Designing a minibinder against a Fic/DOC family protein

The target is a Fic/DOC family protein from Mycoplasmopsis bovirhinis, or possibly one domain of it.

Target sequence: MCEIYEIINFKEVIEYINSKYQNLKINKGTILKLHEILMNALIDGNGYYRTRNIYVSGSKYIPPLLSQYQYKEMLKDTIKQDDLLTLPLLIAREQLFNDGNKRTATMLIQKALLQENKLFNLTLSNNKDFKLVLLHYYQTKDKEPLEQFINQNTIDLSCKTTKSLKKEH

Starting minibinder: MKKSVEELIEKLVELAAKTGNEDYPNAIFQVNLVFAKGDLKILKAARKVIKEQVKELGDEEFEELIEELFEAEIEELEKEEQ

The two are predicted to dock like this:
Amino acid sequence: MCEIYEIINFKEVIEYINSKYQNLKINKGTILKLHEILMNALIDGNGYYRTRNIYVSGSKYIPPLLSQYQYKEMLKDTIKQDDLLTLPLLIAREQLFNDGNKRTATMLIQKALLQENKLFNLTLSNNKDFKLVLLHYYQTKDKEPLEQFINQNTIDLSCKTTKSLKKEH
Amino acid sequence: MKKSVEELIEKLVELAAKTGNEDYPNAIFQVNLVFAKGDLKILKAARKVIKEQVKELGDEEFEELIEELFEAEIEELEKEEQ
Repeated sequence: MCEIYEIINFKEVIEYINSKYQNLKINKGTILKLHEILMNALIDGNGYYRTRNIYVSGSKYIPPLLSQYQYKEMLKDTIKQDDLLTLPLLIAREQLFNDGNKRTATMLIQKALLQENKLFNLTLSNNKDFKLVLLHYYQTKDKEPLEQFINQNTIDLSCKTTKSLKKEH
Repeated sequence: MKKSVEELIEKLVELAAKTGNEDYPNAIFQVNLVFAKGDLKILKAARKVIKEQVKELGDEEFEELIEELFEAEIEELEKEEQ
């Protein structure tokens, strides 16, 4: 369950993103810092790359355990790509950290969409489908179903109300 | 962040801890991200979307706390824009 540090850490992550760095750029240093803050007092090794084997429940893909240098290079190469989803999905699939990978990846996706004034509408009714498209991505690296899911479940906050959408029938 | 907003967030955390449901902290996180944008129009639009998301949890206390949190933040931003 959620610990009080989980919430305190959320507040500190938001402050880090906004108060000091209005348009915080995502790079190696900021990714490690975000994880350090997010997982403070929840795990040992917050802010450091993974050091042990882990398994993702429900996935046949087993992310290989790499050296710290290999993780650093993988992250560096991924950040160069101009794709808002590639980095969060790498973190989640390759389990860049010992824990908090899904949470870190989700935070990055939500931040990236909110920069475009869009909100990812993840609900109880669609959460199971979200897990399925994530597992598909883990197995295959095919991100198209996941991209479709996100697009279909993202609401543009800069548009008029949802009542401005046409209604069928 | 104002003291009343912090108090409401603490109540939301306590409620989330009692449930063990990951959707509670996820909702709290989304709210904090929206607040961090500091944009009154976006805040009002997000209030509507998040209200529907939270309604699906079926926890009236959580729904009321989230709504109080938005009301407090909107009120603060309206003062600052004057």

All structures and binding outcomes here are computed predictions, and none has been measured.

The first candidate is V34P/Q53E. In the starting binder, our initial working design, V34 in helix 2 rests on target L114, and Q53 in helix 3 hydrogen-bonds to target N121. Per the model, binding moves sharply downward, and no reliable bound structure emerges. Proline may disrupt the helix, and glutamate cannot donate hydrogen bonds as glutamine does, but the two effects cannot be separated.

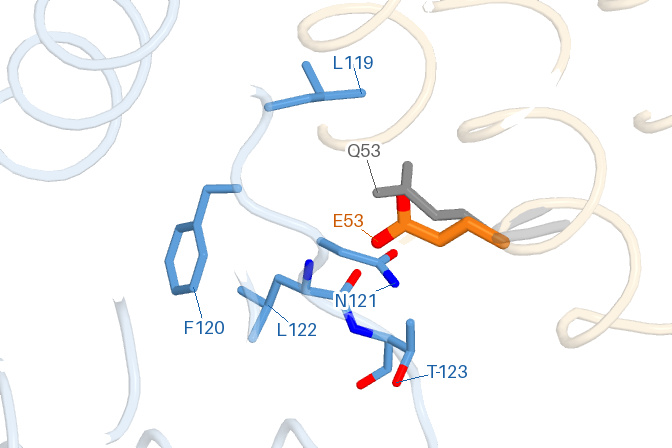
Q53E, laid onto the earlier design's pose near target N121, L122 and T123, with the old side chain gray, the new one orange and target residues blue. Only one of the repeated predictions is pictured each time, with dashes for its possible hydrogen bonds; the text follows the consensus of the predictions, so the two can differ.

A17D changes a helix 1 alanine that has no consistent contact with the target. It is predicted to be neutral for binding. The aspartate leans on target I7 but sits near the like charge of target E6, so a small gain and a small penalty may cancel. Alanine stays.

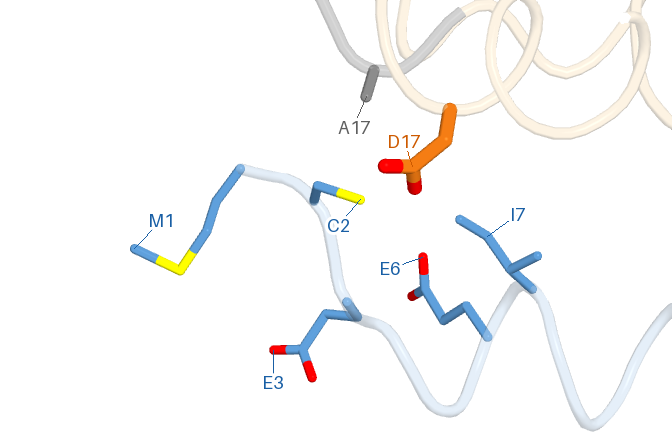
A17D near target E6 and I7.

Next is V13I, also in helix 1, where the binder's valine touches target I7. The predicted call is enhanced binding. Isoleucine reaches target F10 and K11 as well as I7, and binder F29 gains contact with target I17. The extra carbon probably fills out a largely hydrophobic patch. V13I enters the working design.

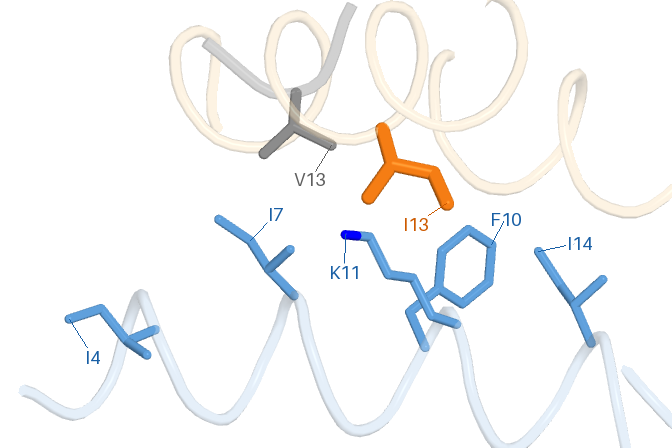
V13I with target I7, F10 and K11.

In L33F/I42M, the binder's helix 2 leucine lies against target Y21, Q110 and K111, and its helix 3 isoleucine against target N117, L157 and S158. Modelled binding drops steeply, with no dependable placement on the target. A rigid ring may crowd the leucine's site, or flexible methionine may fit less well than isoleucine. Either could be responsible, and neither is kept.

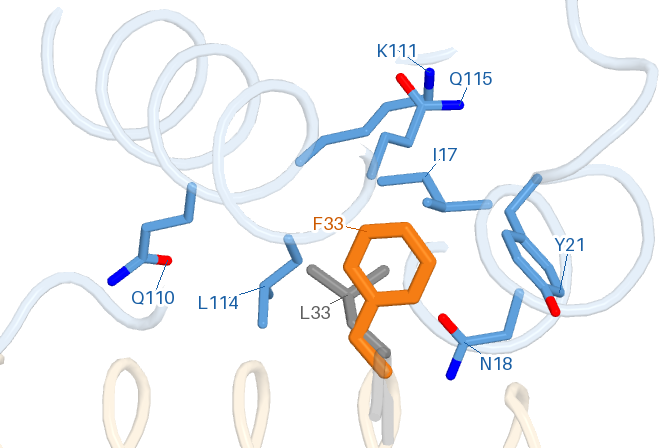
L33F among target Y21, Q110, K111 and L114.

E56K reverses the charge of a helix 3 glutamate that touches target T123 and hydrogen-bonds to the backbone of target L124. It is predicted to be highly detrimental, and the model finds no convincing complex. A carboxylate can accept hydrogen bonds from backbone NH groups, whereas lysine's side chain can only donate, which plausibly removes an anchor.

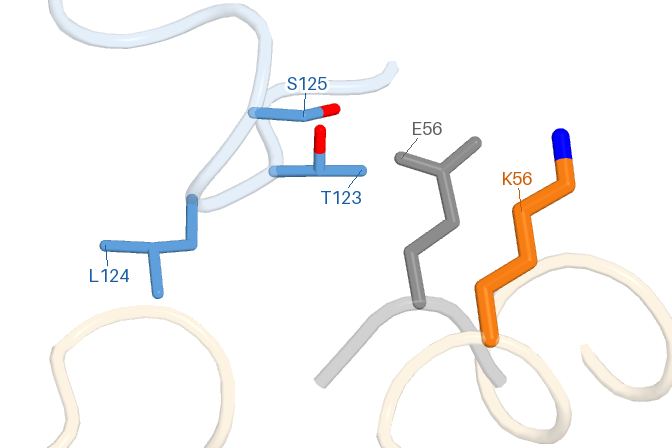
E56K beside target T123, L124 and S125.

K41E reverses a charge in helix 3 at a binder lysine with no lasting target contact. The prediction is essentially unchanged binding. The glutamate only grazes target K166, while binder Q30 loses its backbone hydrogen bond to target F120, and binder A36 and K37 lose touch with target Y21. Position 41 seems too peripheral to matter much, and lysine stays.

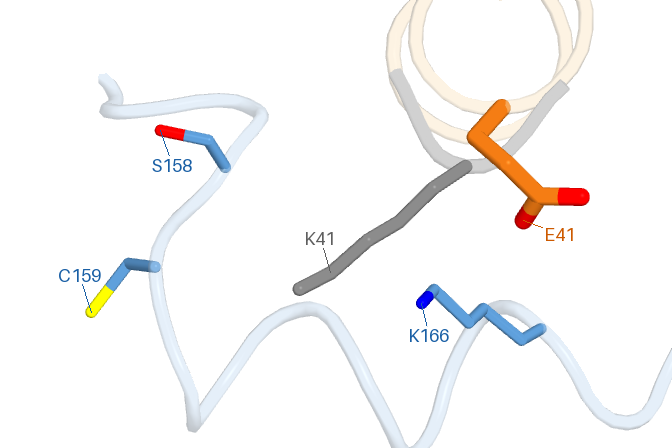
K41E near target S158, C159 and K166.

V49N puts an amide in place of the helix 3 valine that sits against target L119 and I155. Computed binding moves downward. Asparagine touches the same residues, so the likely cost is chemical: a polar group gives up water for hydrocarbon neighbors that cannot hydrogen-bond with it. Valine stays.

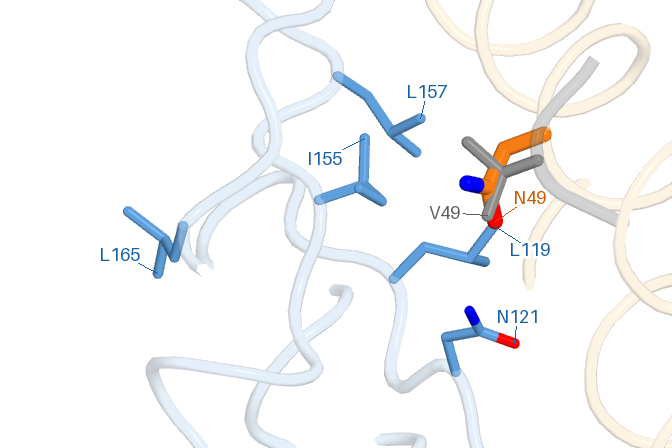
V49N against target L119 and I155.

V34W/A36D alters two small residues in helix 2. Binder V34 contacts target L114, and binder A36 contacts target N18 and Y21. The pair is predicted to be very harmful to binding, leaving no trustworthy pose. Tryptophan may be too bulky, or aspartate may bury a charge where only a methyl fits. We cannot tell which, and both are discarded.

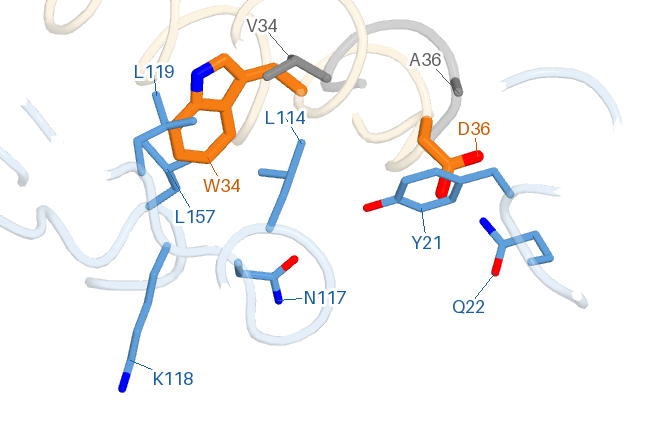
V34W/A36D, laid onto the earlier design's pose near target Y21, Q22, L114 and N117.

K48E replaces a helix 3 lysine that just brushes target T162. The predicted call is stronger binding. The glutamate makes no persistent target contact, so the contacts do not explain the gain, though longer-range attraction to the target's lysine-rich tail is conceivable. K48E is carried forward.

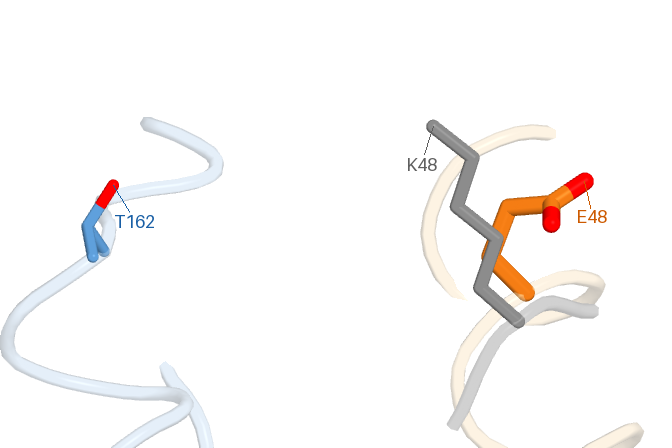
K48E near target T162.

Now consider K37M in helix 2. The binder's lysine lies along target Y21 and L114 and hydrogen-bonds to target N117 and the L114 backbone, while its own backbone bonds to target Q22. Per the model, binding falls a long way. Methionine retains only the L114 packing, and binder F29 loses contact with target V13. Methionine has similar reach but no amino group, suggesting that the polar tip matters. Lysine stays.

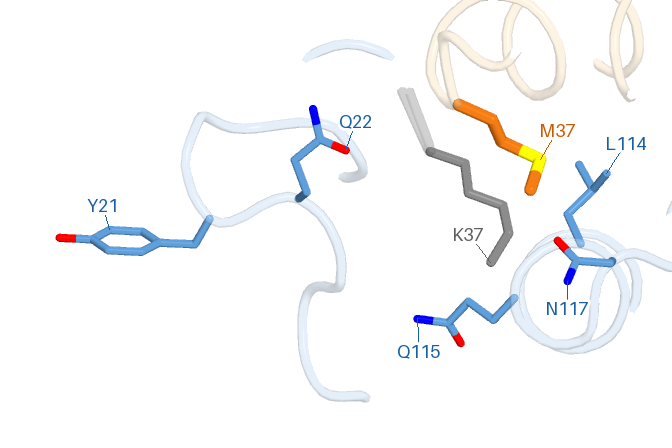
K37M with target Y21, Q22, L114 and N117.

D23M/L57F makes two positions more hydrophobic. Binder D23 in helix 2 touches target L124 and hydrogen-bonds to its backbone, while binder L57 in helix 3 has no regular target contact. The pair is predicted to benefit binding. Methionine spreads across target L122, T123, L124 and N127, and phenylalanine skims L124. Binder E22 gains a salt bridge to target K131, binder N26 a hydrogen bond to target Q110, and binder V49 contact with target N121, although binder E56 lets go of target T123. Covering the target's leucines is a plausible benefit, but the credit belongs to the pair, and both join the working design.

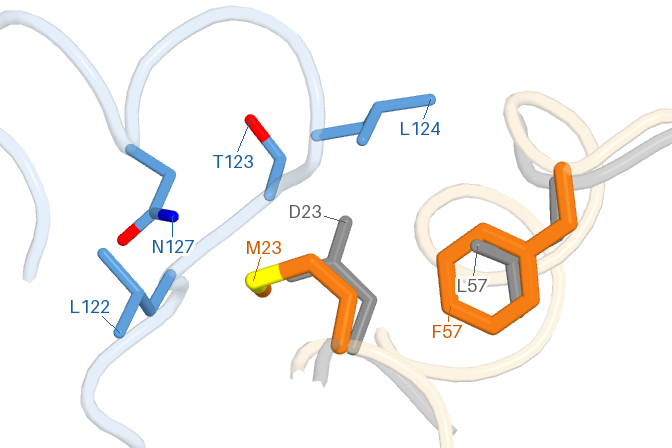
D23M/L57F along target L122, T123, L124 and N127.

Q53K changes the helix 3 glutamine that now hydrogen-bonds to target N121 and the L122 backbone and rests on L122 and T123. Predicted binding is about the same. Lysine keeps the backbone bond and the T123 contact but loses N121, and binder F29 and Q30 stop packing against target Q110. A long hydrogen-bond donor may be sufficient here. Glutamine stays.

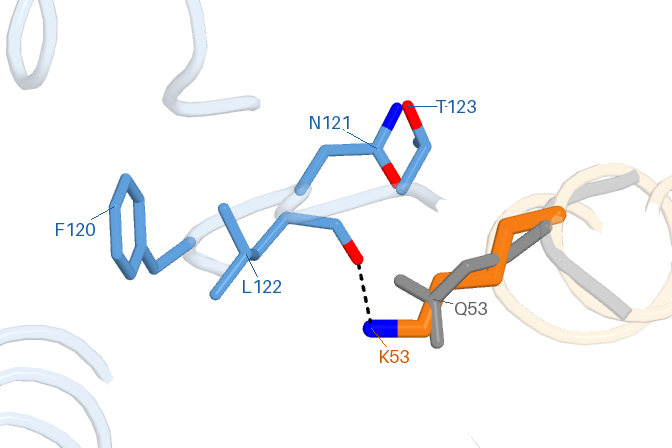
Q53K beside target N121, L122 and T123.

I13V/M23D restores two starting residues. Binder I13 currently touches target F10 and K11, and binder M23 covers target L122 through L124 and N127. Modelled binding moves far downward. Valine still reaches target I7, F10 and K11, but aspartate holds only a hydrogen bond to target N127. Binder E22 loses its links to target N127 and K131, and binder N26 its bond to target Q110. The lost contacts point toward position 23, yet isoleucine was favored on its own earlier, so both reversions may contribute. Neither is kept.

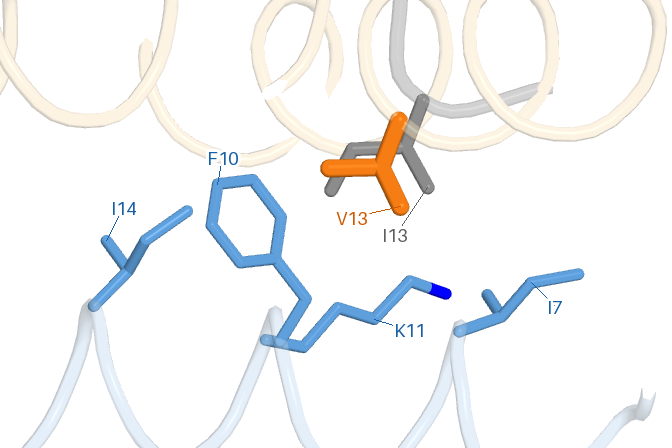
I13V with target I7, F10 and K11.

K37L returns to the binder lysine that packs against target Y21, L114 and N117 and hydrogen-bonds to N117 and the L114 backbone. It is predicted to be detrimental to binding. Leucine touches only L114; binder L33 also picks up that residue, while binder F29 loses target Q110. As with methionine, missing hydrogen bonds are the likely cause, though the contacts do not show why leucine costs less. Lysine is retained.

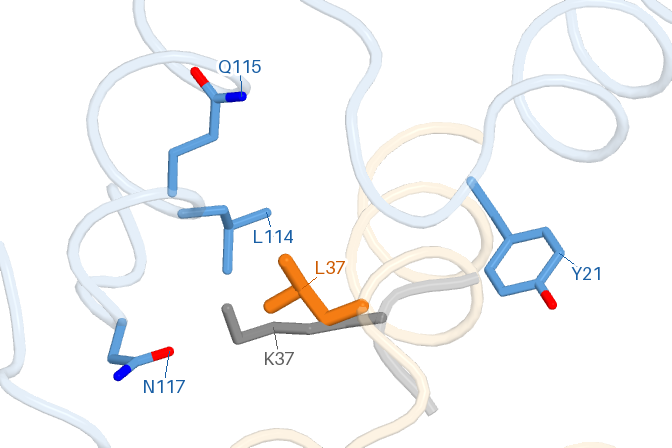
K37L with target Y21, L114 and N117.

F29I removes the helix 2 aromatic ring that nestles among target F10, V13, I17, M107 and Q110. The predicted call is greatly reduced binding. Isoleucine reaches only F10 and M107, and new contacts from binder I13 to target I7 and binder L33 to target L114 do not compensate. The smaller, branched side chain probably leaves the pocket partly empty. Phenylalanine stays.

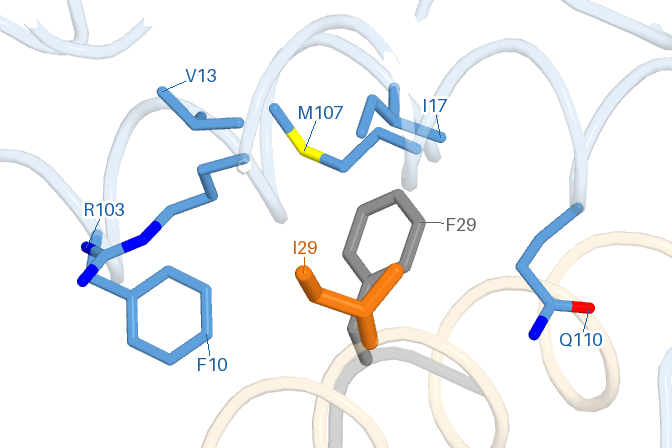
F29I among target F10, V13, I17, M107 and Q110.

E10Q neutralizes a helix 1 glutamate in faint contact with target K11. Per the model, binding moves neither up nor down. Glutamine hydrogen-bonds to K11, and binder L33 gains contact with target L114. An exposed hydrogen bond competes with water and may merely replace the charge attraction. The working design is unchanged.

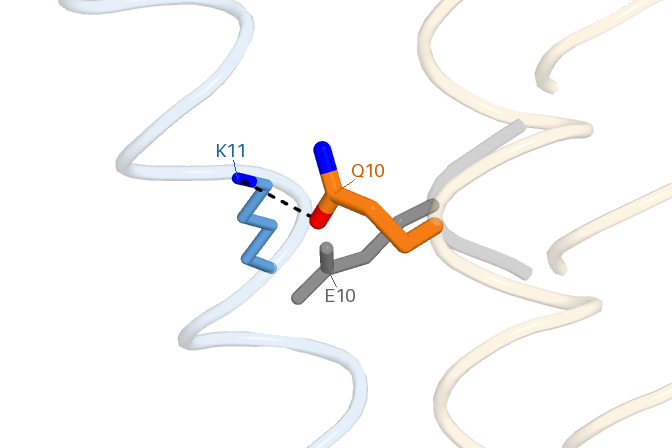
E10Q beside target K11.

E56S shortens the helix 3 glutamate that rests on target L124 and hydrogen-bonds to the backbone of L124 and S125 and to the S125 side chain. It is predicted to weaken binding. Serine keeps the L124 backbone bond and touches target T123 but loses S125. Binder V49 and Q53 also lose target N121, despite some new contacts from helices 1 and 2. Serine can still accept a hydrogen bond, which may explain why it costs less than lysine did, but it lacks glutamate's reach and charge. Glutamate stays.

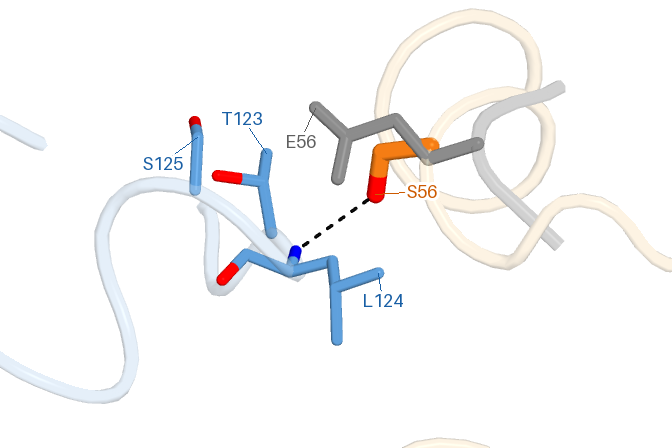
E56S beside target T123, L124 and S125.

The best design carries V13I/D23M/K48E/L57F. It is predicted to bind far better than the starting binder, and its interface is modelled with confidence.

Final sequence: MKKSVEELIEKLIELAAKTGNEMYPNAIFQVNLVFAKGDLKILKAAREVIKEQVKEFGDEEFEELIEELFEAEIEELEKEEQ

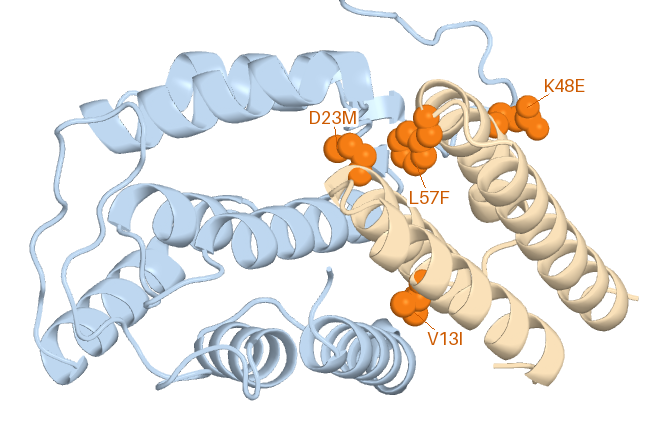
The final complex, with the target pale blue, the binder pale orange and the side chains that differ from the start as orange spheres.

The predictions favor well-fitted hydrophobic side chains supported by polar anchors. On the target's helices, they favor an aromatic ring at binder position 29, in the pocket around target F10, I17 and M107, and isoleucine at binder position 13, against target F10 and K11. Binder position 49 does better with nonpolar valine against target L119 and I155. Binder M23 over target L122 through L124 is favored together with F57, and binder E48 is favored for reasons the contacts leave open.

The preferred anchors are lysine at binder position 37, bonding to target N117 and the L114 backbone, and glutamate at binder position 56, bonding to target L124 and S125. Binder position 53 accepts glutamine or lysine, and positions 10, 17 and 41 tolerate the changes tried. The predictions argue against making position 37 hydrophobic, shortening position 56 or reversing its charge, shrinking position 29, and making position 49 polar. Binder L33, V34, A36 and I42 are most safely left alone, although their substitutions were only tried in pairs.